Interviewer: The target is an integron gene cassette protein from Alphaproteobacteria: MADYFTQFSCVLDVGTANKAIAALDLFLRLRKEDEASDDPEFSGFALALQDGPGSSVLWFHDDGEGDVEGVIRFVLRLAEDLDLTGLWGFDYANTCSRPRLEAFGGGAHVIDLGARKSIGWISTHEWLTAALNGEDIEAVEALVA

The starting minibinder is: SFDAFRAFEGSDDPEFRQLLRAYQNFRRDYASALRNGESVAEPLEDFEAFLAALRDYLERRAQ

Computed backbone of the complex, before any changes:
Amino acid sequence: MADYFTQFSCVLDVGTANKAIAALDLFLRLRKEDEASDDPEFSGFALALQDGPGSSVLWFHDDGEGDVEGVIRFVLRLAEDLDLTGLWGFDYANTCSRPRLEAFGGGAHVIDLGARKSIGWISTHEWLTAALNGEDIEAVEALVA
Amino acid sequence: SFDAFRAFEGSDDPEFRQLLRAYQNFRRDYASALRNGESVAEPLEDFEAFLAALRDYLERRAQ
């Protein structure tokens, strides 16, 4: 039997320890709402302080079955609540406990925190498929940017 | 910025070390609940208590 994984480990510096605590408070509130919901939206990642209490740097990581969209939803909410700005992004890996075809790859997302939106995404599988089919790789990158 | 808290990572302050232990216990219990498919409600209550204690600690030190 094969297990499939989505894995990531990334950080977001929110600027101050007080903003980092506010982010953890938001995470606590959203996870409590998820416990009462039939459709949890924020259970697919763990959130911690990178260097322990007092850090301004949030650490996002999976526990094997990561939810990339969950991280994005949460970071967009943080950008709004904490008035974050700038570009931020992360990449992720897809892996498997067995050498299954098409189970290995990854991607990356870019978020414009100030505009409160995802502005680009790439997938290794999508890129590779396009390249092997003779498609314009630069046009594919522009569509996801 | 709150860089002063990082400077205290080697601190002998018993209250700070108690906060560190509570934080580490929360992380362990939360991760265990997720791994075992168990409810995280109890770890989240502990997390809430920790955040309140951390906020209070930092406010007192800023005065």

All structures and binding outcomes here are computational estimates, and none has been measured.

Does L54V in the binder reduce binding to the target?

Designer: Yes, it reduces predicted binding. Valine shortens a side chain in the binder's second helix and generally suits helices less well than leucine. Neither version has a reliable placement on the target, so contacts cannot explain the loss.

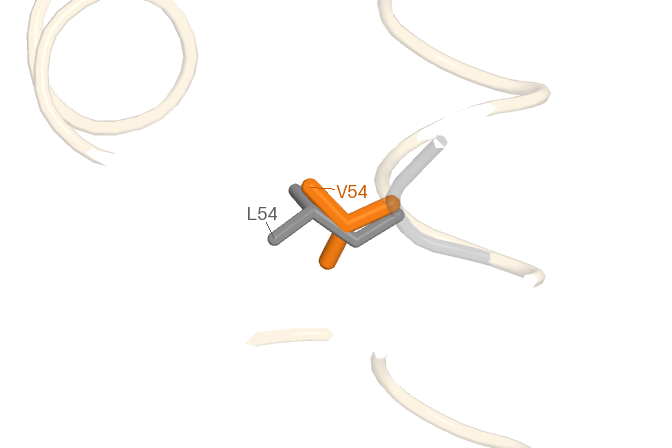
L54V, with the old binder laid onto the new pose, the old side chain gray and the new orange; target residues, blue elsewhere, are too distant to draw. In every panel, a dashed line is a polar contact in that particular model; the description keeps to bonds found in a majority of the models.

Interviewer: How would Y30H change the interaction?

Designer: It would weaken it, according to the prediction. A smaller, more polar ring replaces tyrosine in the first helix. With the docking uncertain before and after, the cause is unclear.

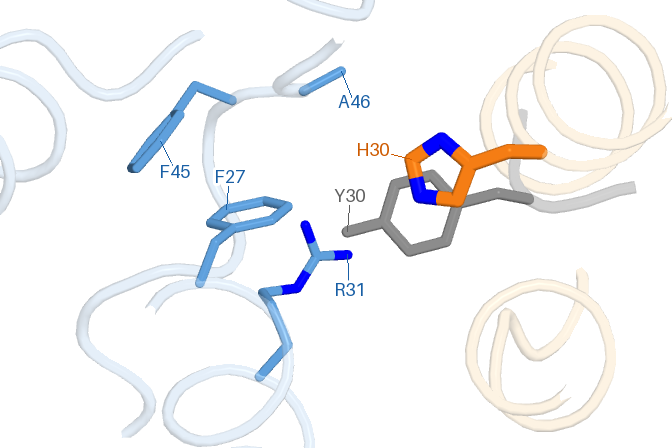
Y30H with target residues F27, R31, F45 and A46.

Interviewer: Suppose E42P were present. Would this become a poorer binder?

Designer: Yes, it is predicted to be poorer. Proline removes a charge and a backbone hydrogen-bond donor, and may disturb the second helix, but there is no dependable pose to check that against.

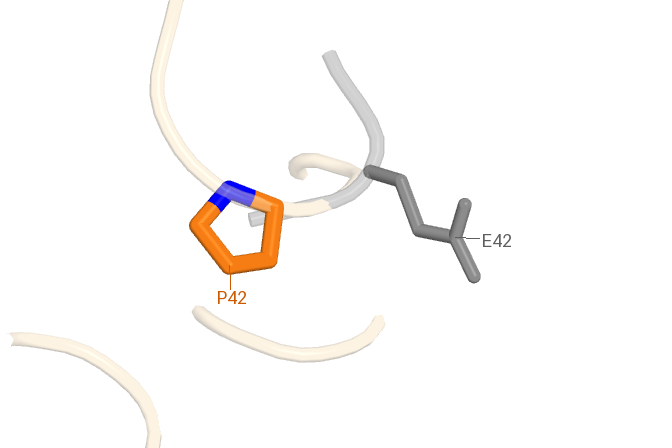
E42P, with the old binder overlaid on the new pose and no target residue nearby.

Interviewer: If the binder carried L54N, would binding get stronger?

Designer: No, predicted binding would weaken instead, with the placement still unresolved. Both valine and asparagine fall short here, suggesting that leucine's longer nonpolar side chain or its preference for helices matters.

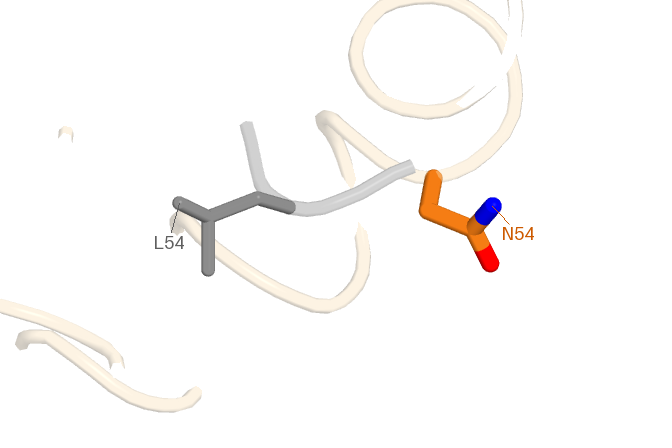
L54N, with the old binder overlaid on the new pose and no target residue in range.

Interviewer: Does Y23L reduce binding?

Designer: Yes, computed binding drops. This first-helix position trades its ring and hydroxyl for a purely hydrophobic side chain. Neither design docks convincingly, so no particular contact can be blamed.

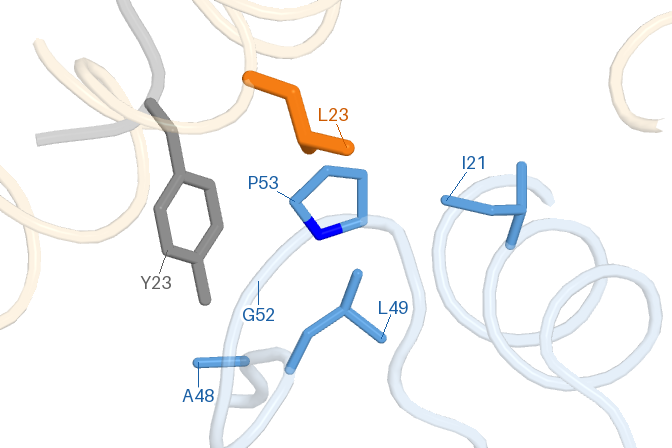
Y23L with target residues I21, A48, L49, G52 and P53.

Interviewer: How would F5L change the interaction?

Designer: It likely wouldn't change its predicted strength. The starting design has no trustworthy pose, whereas this leucine, in the binder's opening loop, rests against target D51 and G52. That brings no clear advantage, so the edit is not kept.

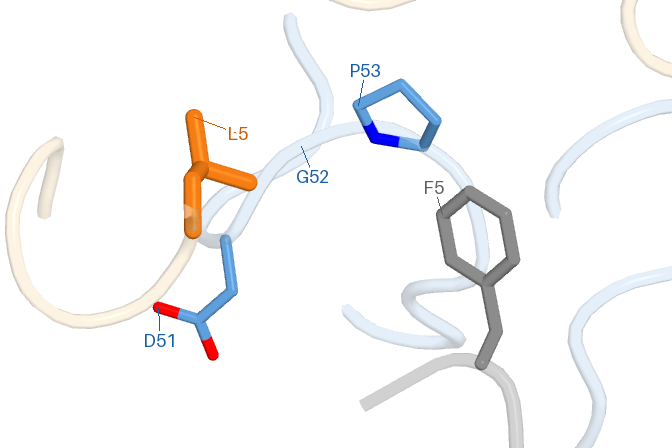
F5L with target D51, G52 and P53, the old binder overlaid on the new pose.

Interviewer: Suppose L51W were present. Would the binder be poorer?

Designer: Yes, poorer in the prediction. Tryptophan adds considerable bulk to the second helix and may be hard to accommodate, though both poses are too uncertain to tell. The starting sequence remains the best design so far.

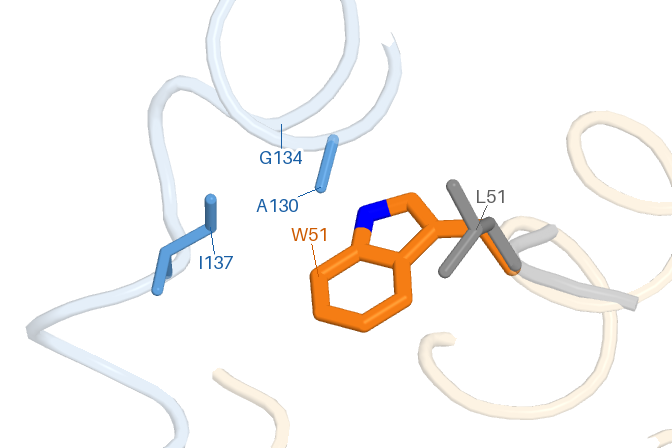
L51W with target A130, G134 and I137, the old binder overlaid on the new pose.

Interviewer: If the binder carried Y23H, would binding get stronger?

Designer: Yes, predicted binding would get far stronger. Where tyrosine gives no settled pose, histidine hydrogen-bonds to the backbone of target L49, on a strand, and lies against L49 and P53. Its compact ring plausibly puts a polar atom within reach of that backbone, while tyrosine extends too far and leucine's side chain cannot hydrogen-bond. Y23H is carried forward.

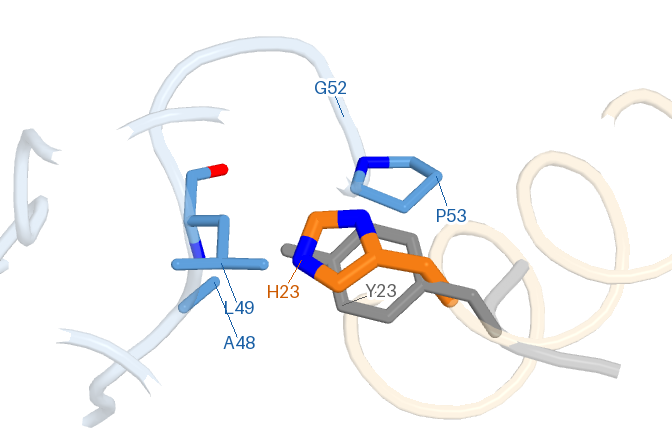
Y23H with target residues A48, L49, G52 and P53.

Interviewer: Does adding F47L reduce binding?

Designer: No, it increases predicted binding. In the second helix, phenylalanine touches target L24 and L28, while leucine keeps only L28. However, binder F50 now meets target L49, and binder L51 meets target I21. The smaller side chain may let its neighbors settle against this hydrophobic surface. Y23H/F47L becomes the best design so far.

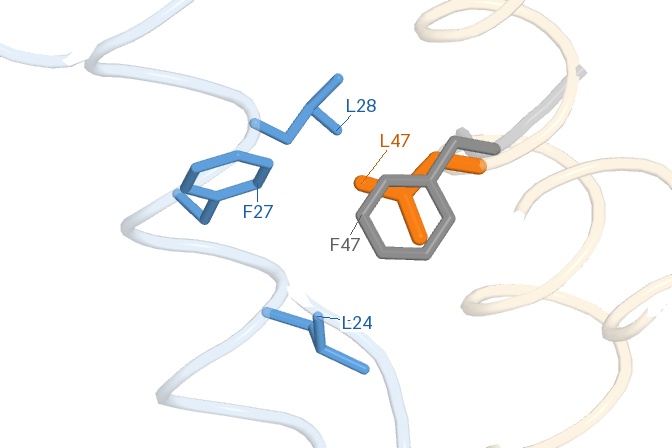
F47L with target residues L24, F27 and L28.

Interviewer: How would F16M change that design's interaction?

Designer: It likely wouldn't change it, by the prediction. Both side chains reach from the first helix to target P53, so an aromatic ring seems unnecessary. The binder keeps F16.

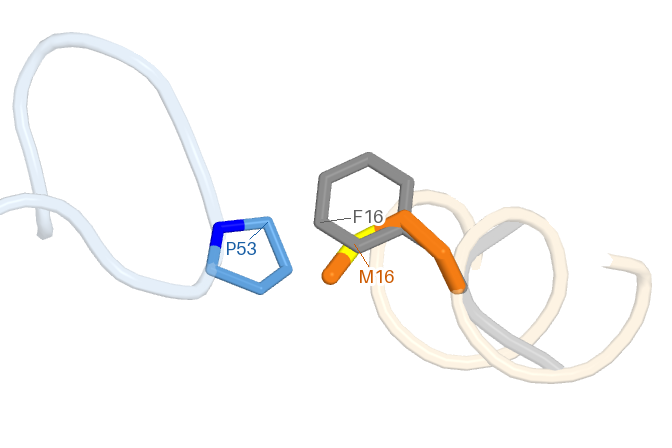
F16M with target residue P53.

Interviewer: Suppose L20I were present. Would the binder be poorer?

Designer: No, it is expected to be about as good. Isoleucine preserves this first-helix contact with target P53, which apparently tolerates either branching pattern. Leucine stays.

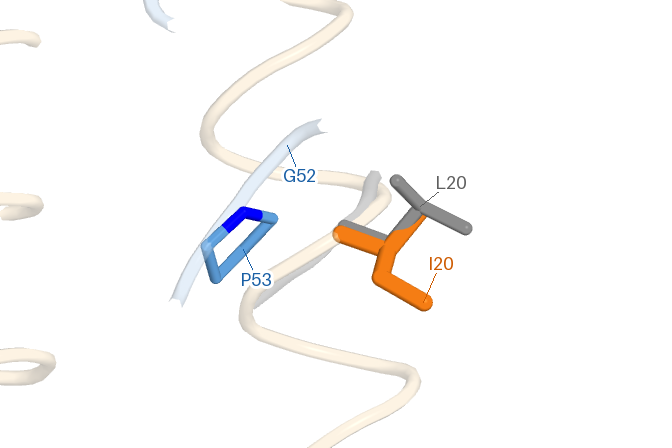
L20I with target residues G52 and P53.

Interviewer: If the binder carried A31P, would binding get stronger?

Designer: No, modelled binding would stay about the same. Alanine, in the first helix, only grazes target H61, while proline sits against both A46 and H61. Meanwhile, binder L34 loses target A46, binder L44 loses target K32, and binder S39 loses its hydrogen bond to target E35. Gains and losses may cancel, and the edit is dropped.

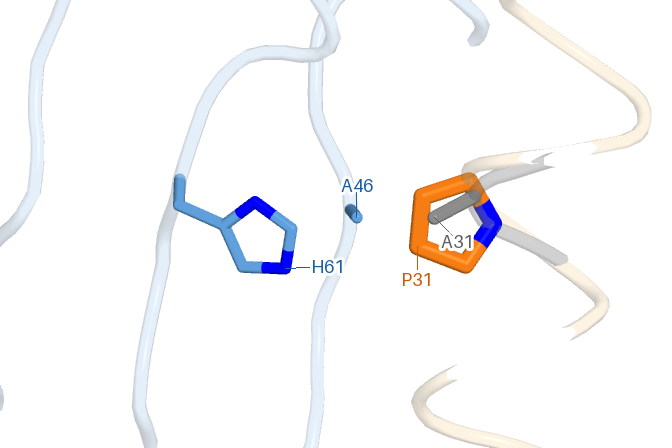
A31P with target residues A46 and H61.

Interviewer: Does L34R reduce binding?

Designer: No, predicted binding holds. This first-helix leucine touches target A46 and D63. Arginine gives up A46, contacts target F45, forms a salt bridge with D63 and hydrogen-bonds to the backbone of target S43. The backbone of binder V40 also gains a hydrogen bond to target E35. The cost of stripping water from polar groups may offset these additions, and leucine stays.

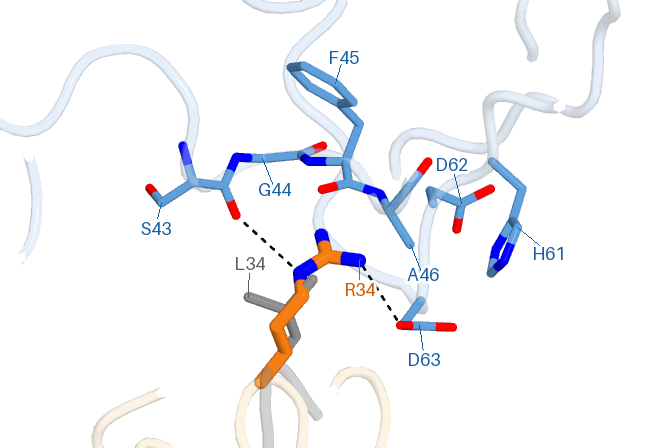
L34R with target residues including S43, F45, A46 and D63.

Interviewer: How would F2L change the interaction?

Designer: No real change is predicted. Neither side chain at this opening-loop position stays in contact with the target, and the edit is left out.

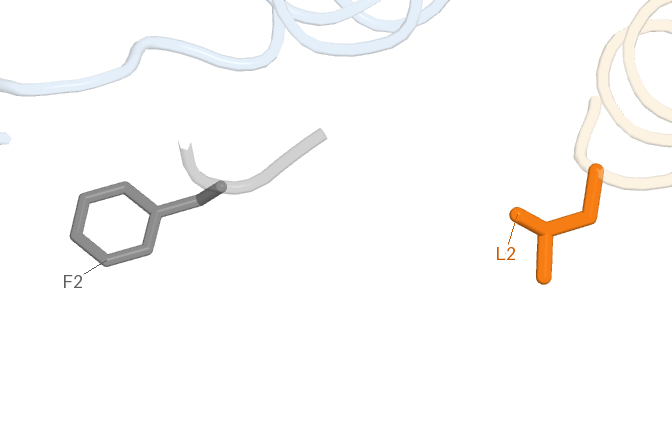
F2L, with the old binder overlaid on the new pose and no target residue nearby.

Interviewer: Suppose D3A were present. Would the binder be poorer?

Designer: No, it is computed to be about as good. Alanine removes a negative charge near target D51 and makes no lasting contact itself, while binder V40 gains a backbone hydrogen bond to target E35. Repulsion from a loop may be mild if water screens it. The binder keeps D3.

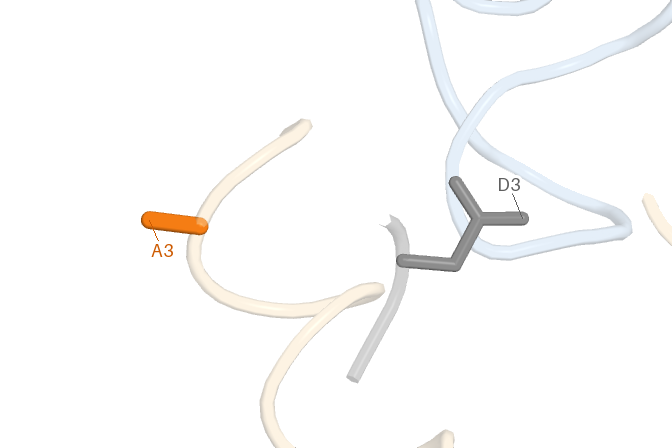
D3A, with the old binder overlaid on the new pose and no target residue in range.

Interviewer: If the binder carried E48D, would binding get stronger?

Designer: No, predicted binding would stay about level. The shorter acid in the second helix still touches target L28 but loses the salt bridge to target K32, suggesting that this bridge contributes little. Glutamate is retained.

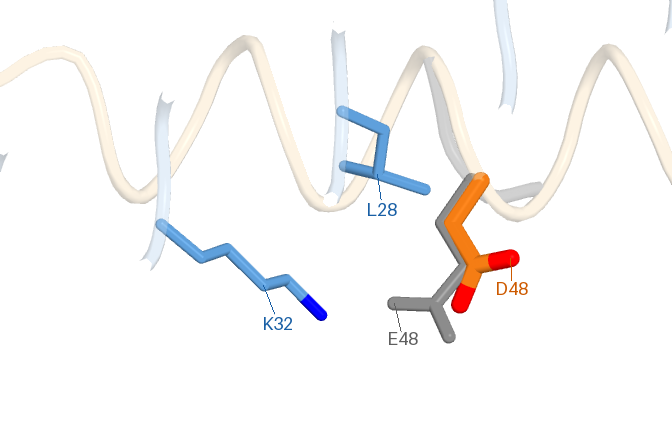
E48D with target residues L28 and K32.

Interviewer: Does S1M reduce binding?

Designer: No, binding is expected to hold. Neither serine nor the greasier methionine engages the target consistently from the tip of the chain, so serine stays.

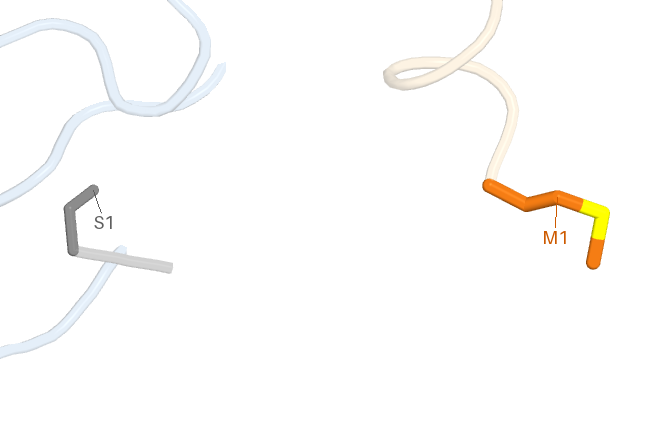
S1M, with the old binder overlaid on the new pose and no target residue nearby.

Interviewer: How would F8E change the interaction?

Designer: It would likely leave predicted binding unchanged. This loop position has no persistent target contact as either a ring or an acid. Elsewhere, binder R35 gains packing and a salt bridge with target D63, without evident benefit. The edit is not adopted.

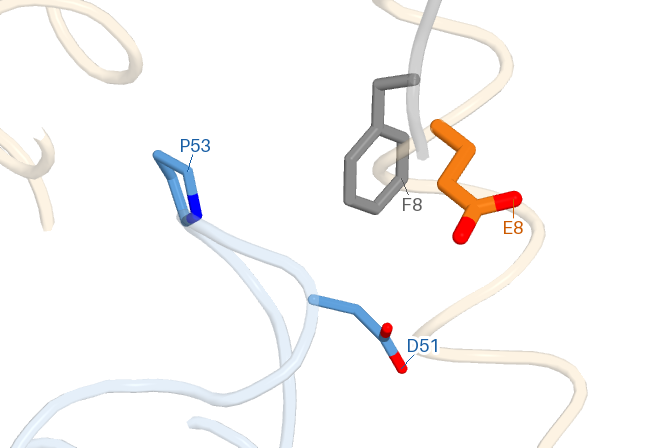
F8E with target residues D51 and P53.

Interviewer: Suppose R27K were present. Would the binder be poorer?

Designer: No, about as good as before in the prediction. From the first helix, arginine lies against target A48 and W59, while lysine keeps only A48. The tryptophan contact therefore seems dispensable, though arginine stays.

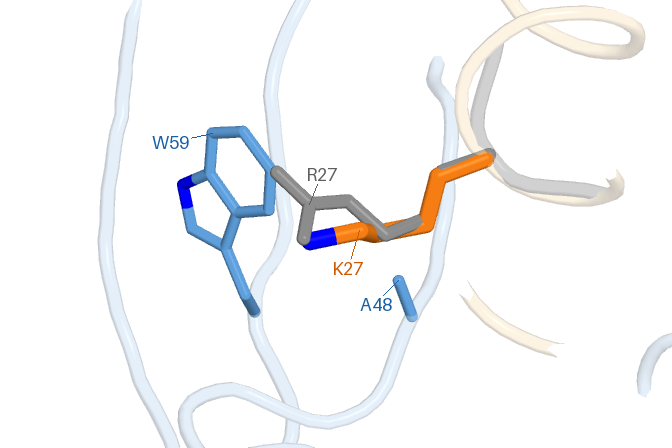
R27K with target residues A48 and W59.

Interviewer: Which design comes out best overall?

Designer: Y23H/F47L, with a confidently modelled interface and far better predicted binding than the start: SFDAFRAFEGSDDPEFRQLLRAHQNFRRDYASALRNGESVAEPLEDLEAFLAALRDYLERRAQ

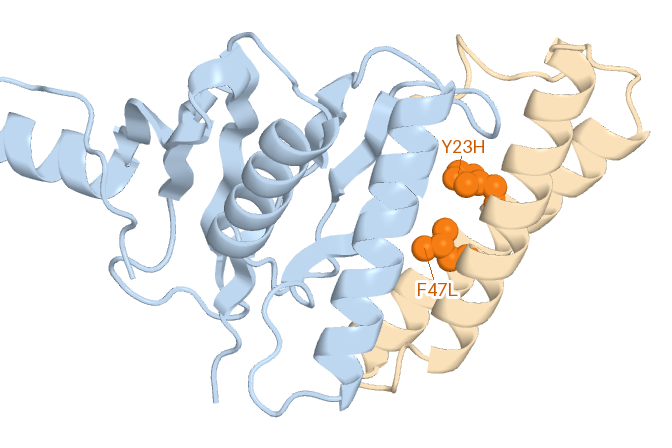
The whole final complex, with the target pale blue, the binder pale orange and the Y23H/F47L side chains as orange spheres.

Interviewer: What does this target want from a binder?

Designer: The predictions most clearly favor histidine at binder position 23, hydrogen-bonding to the backbone of target L49, and leucine at 47 against target L28. Hydrophobic packing surrounds them: binder F16, L19, L20, F50 and L54 gather around target P53, while binder L44, L51 and L54 line the target helix bearing I21, L24 and L28. Binder Y30 rests on target F27 and A46 and hydrogen-bonds to target R31.

Binder R6, E48 and R55 pair with target D51, K32 and D25, respectively, although the edits that add or remove salt bridges make little predicted difference. Neither do the edits to the opening loop.

The predictions favor avoiding tyrosine or leucine at binder position 23 and phenylalanine at 47. More tentatively, since those comparisons lack reliable poses, they favor keeping tyrosine at 30 and leucine at 51 and 54, and avoiding proline at 42.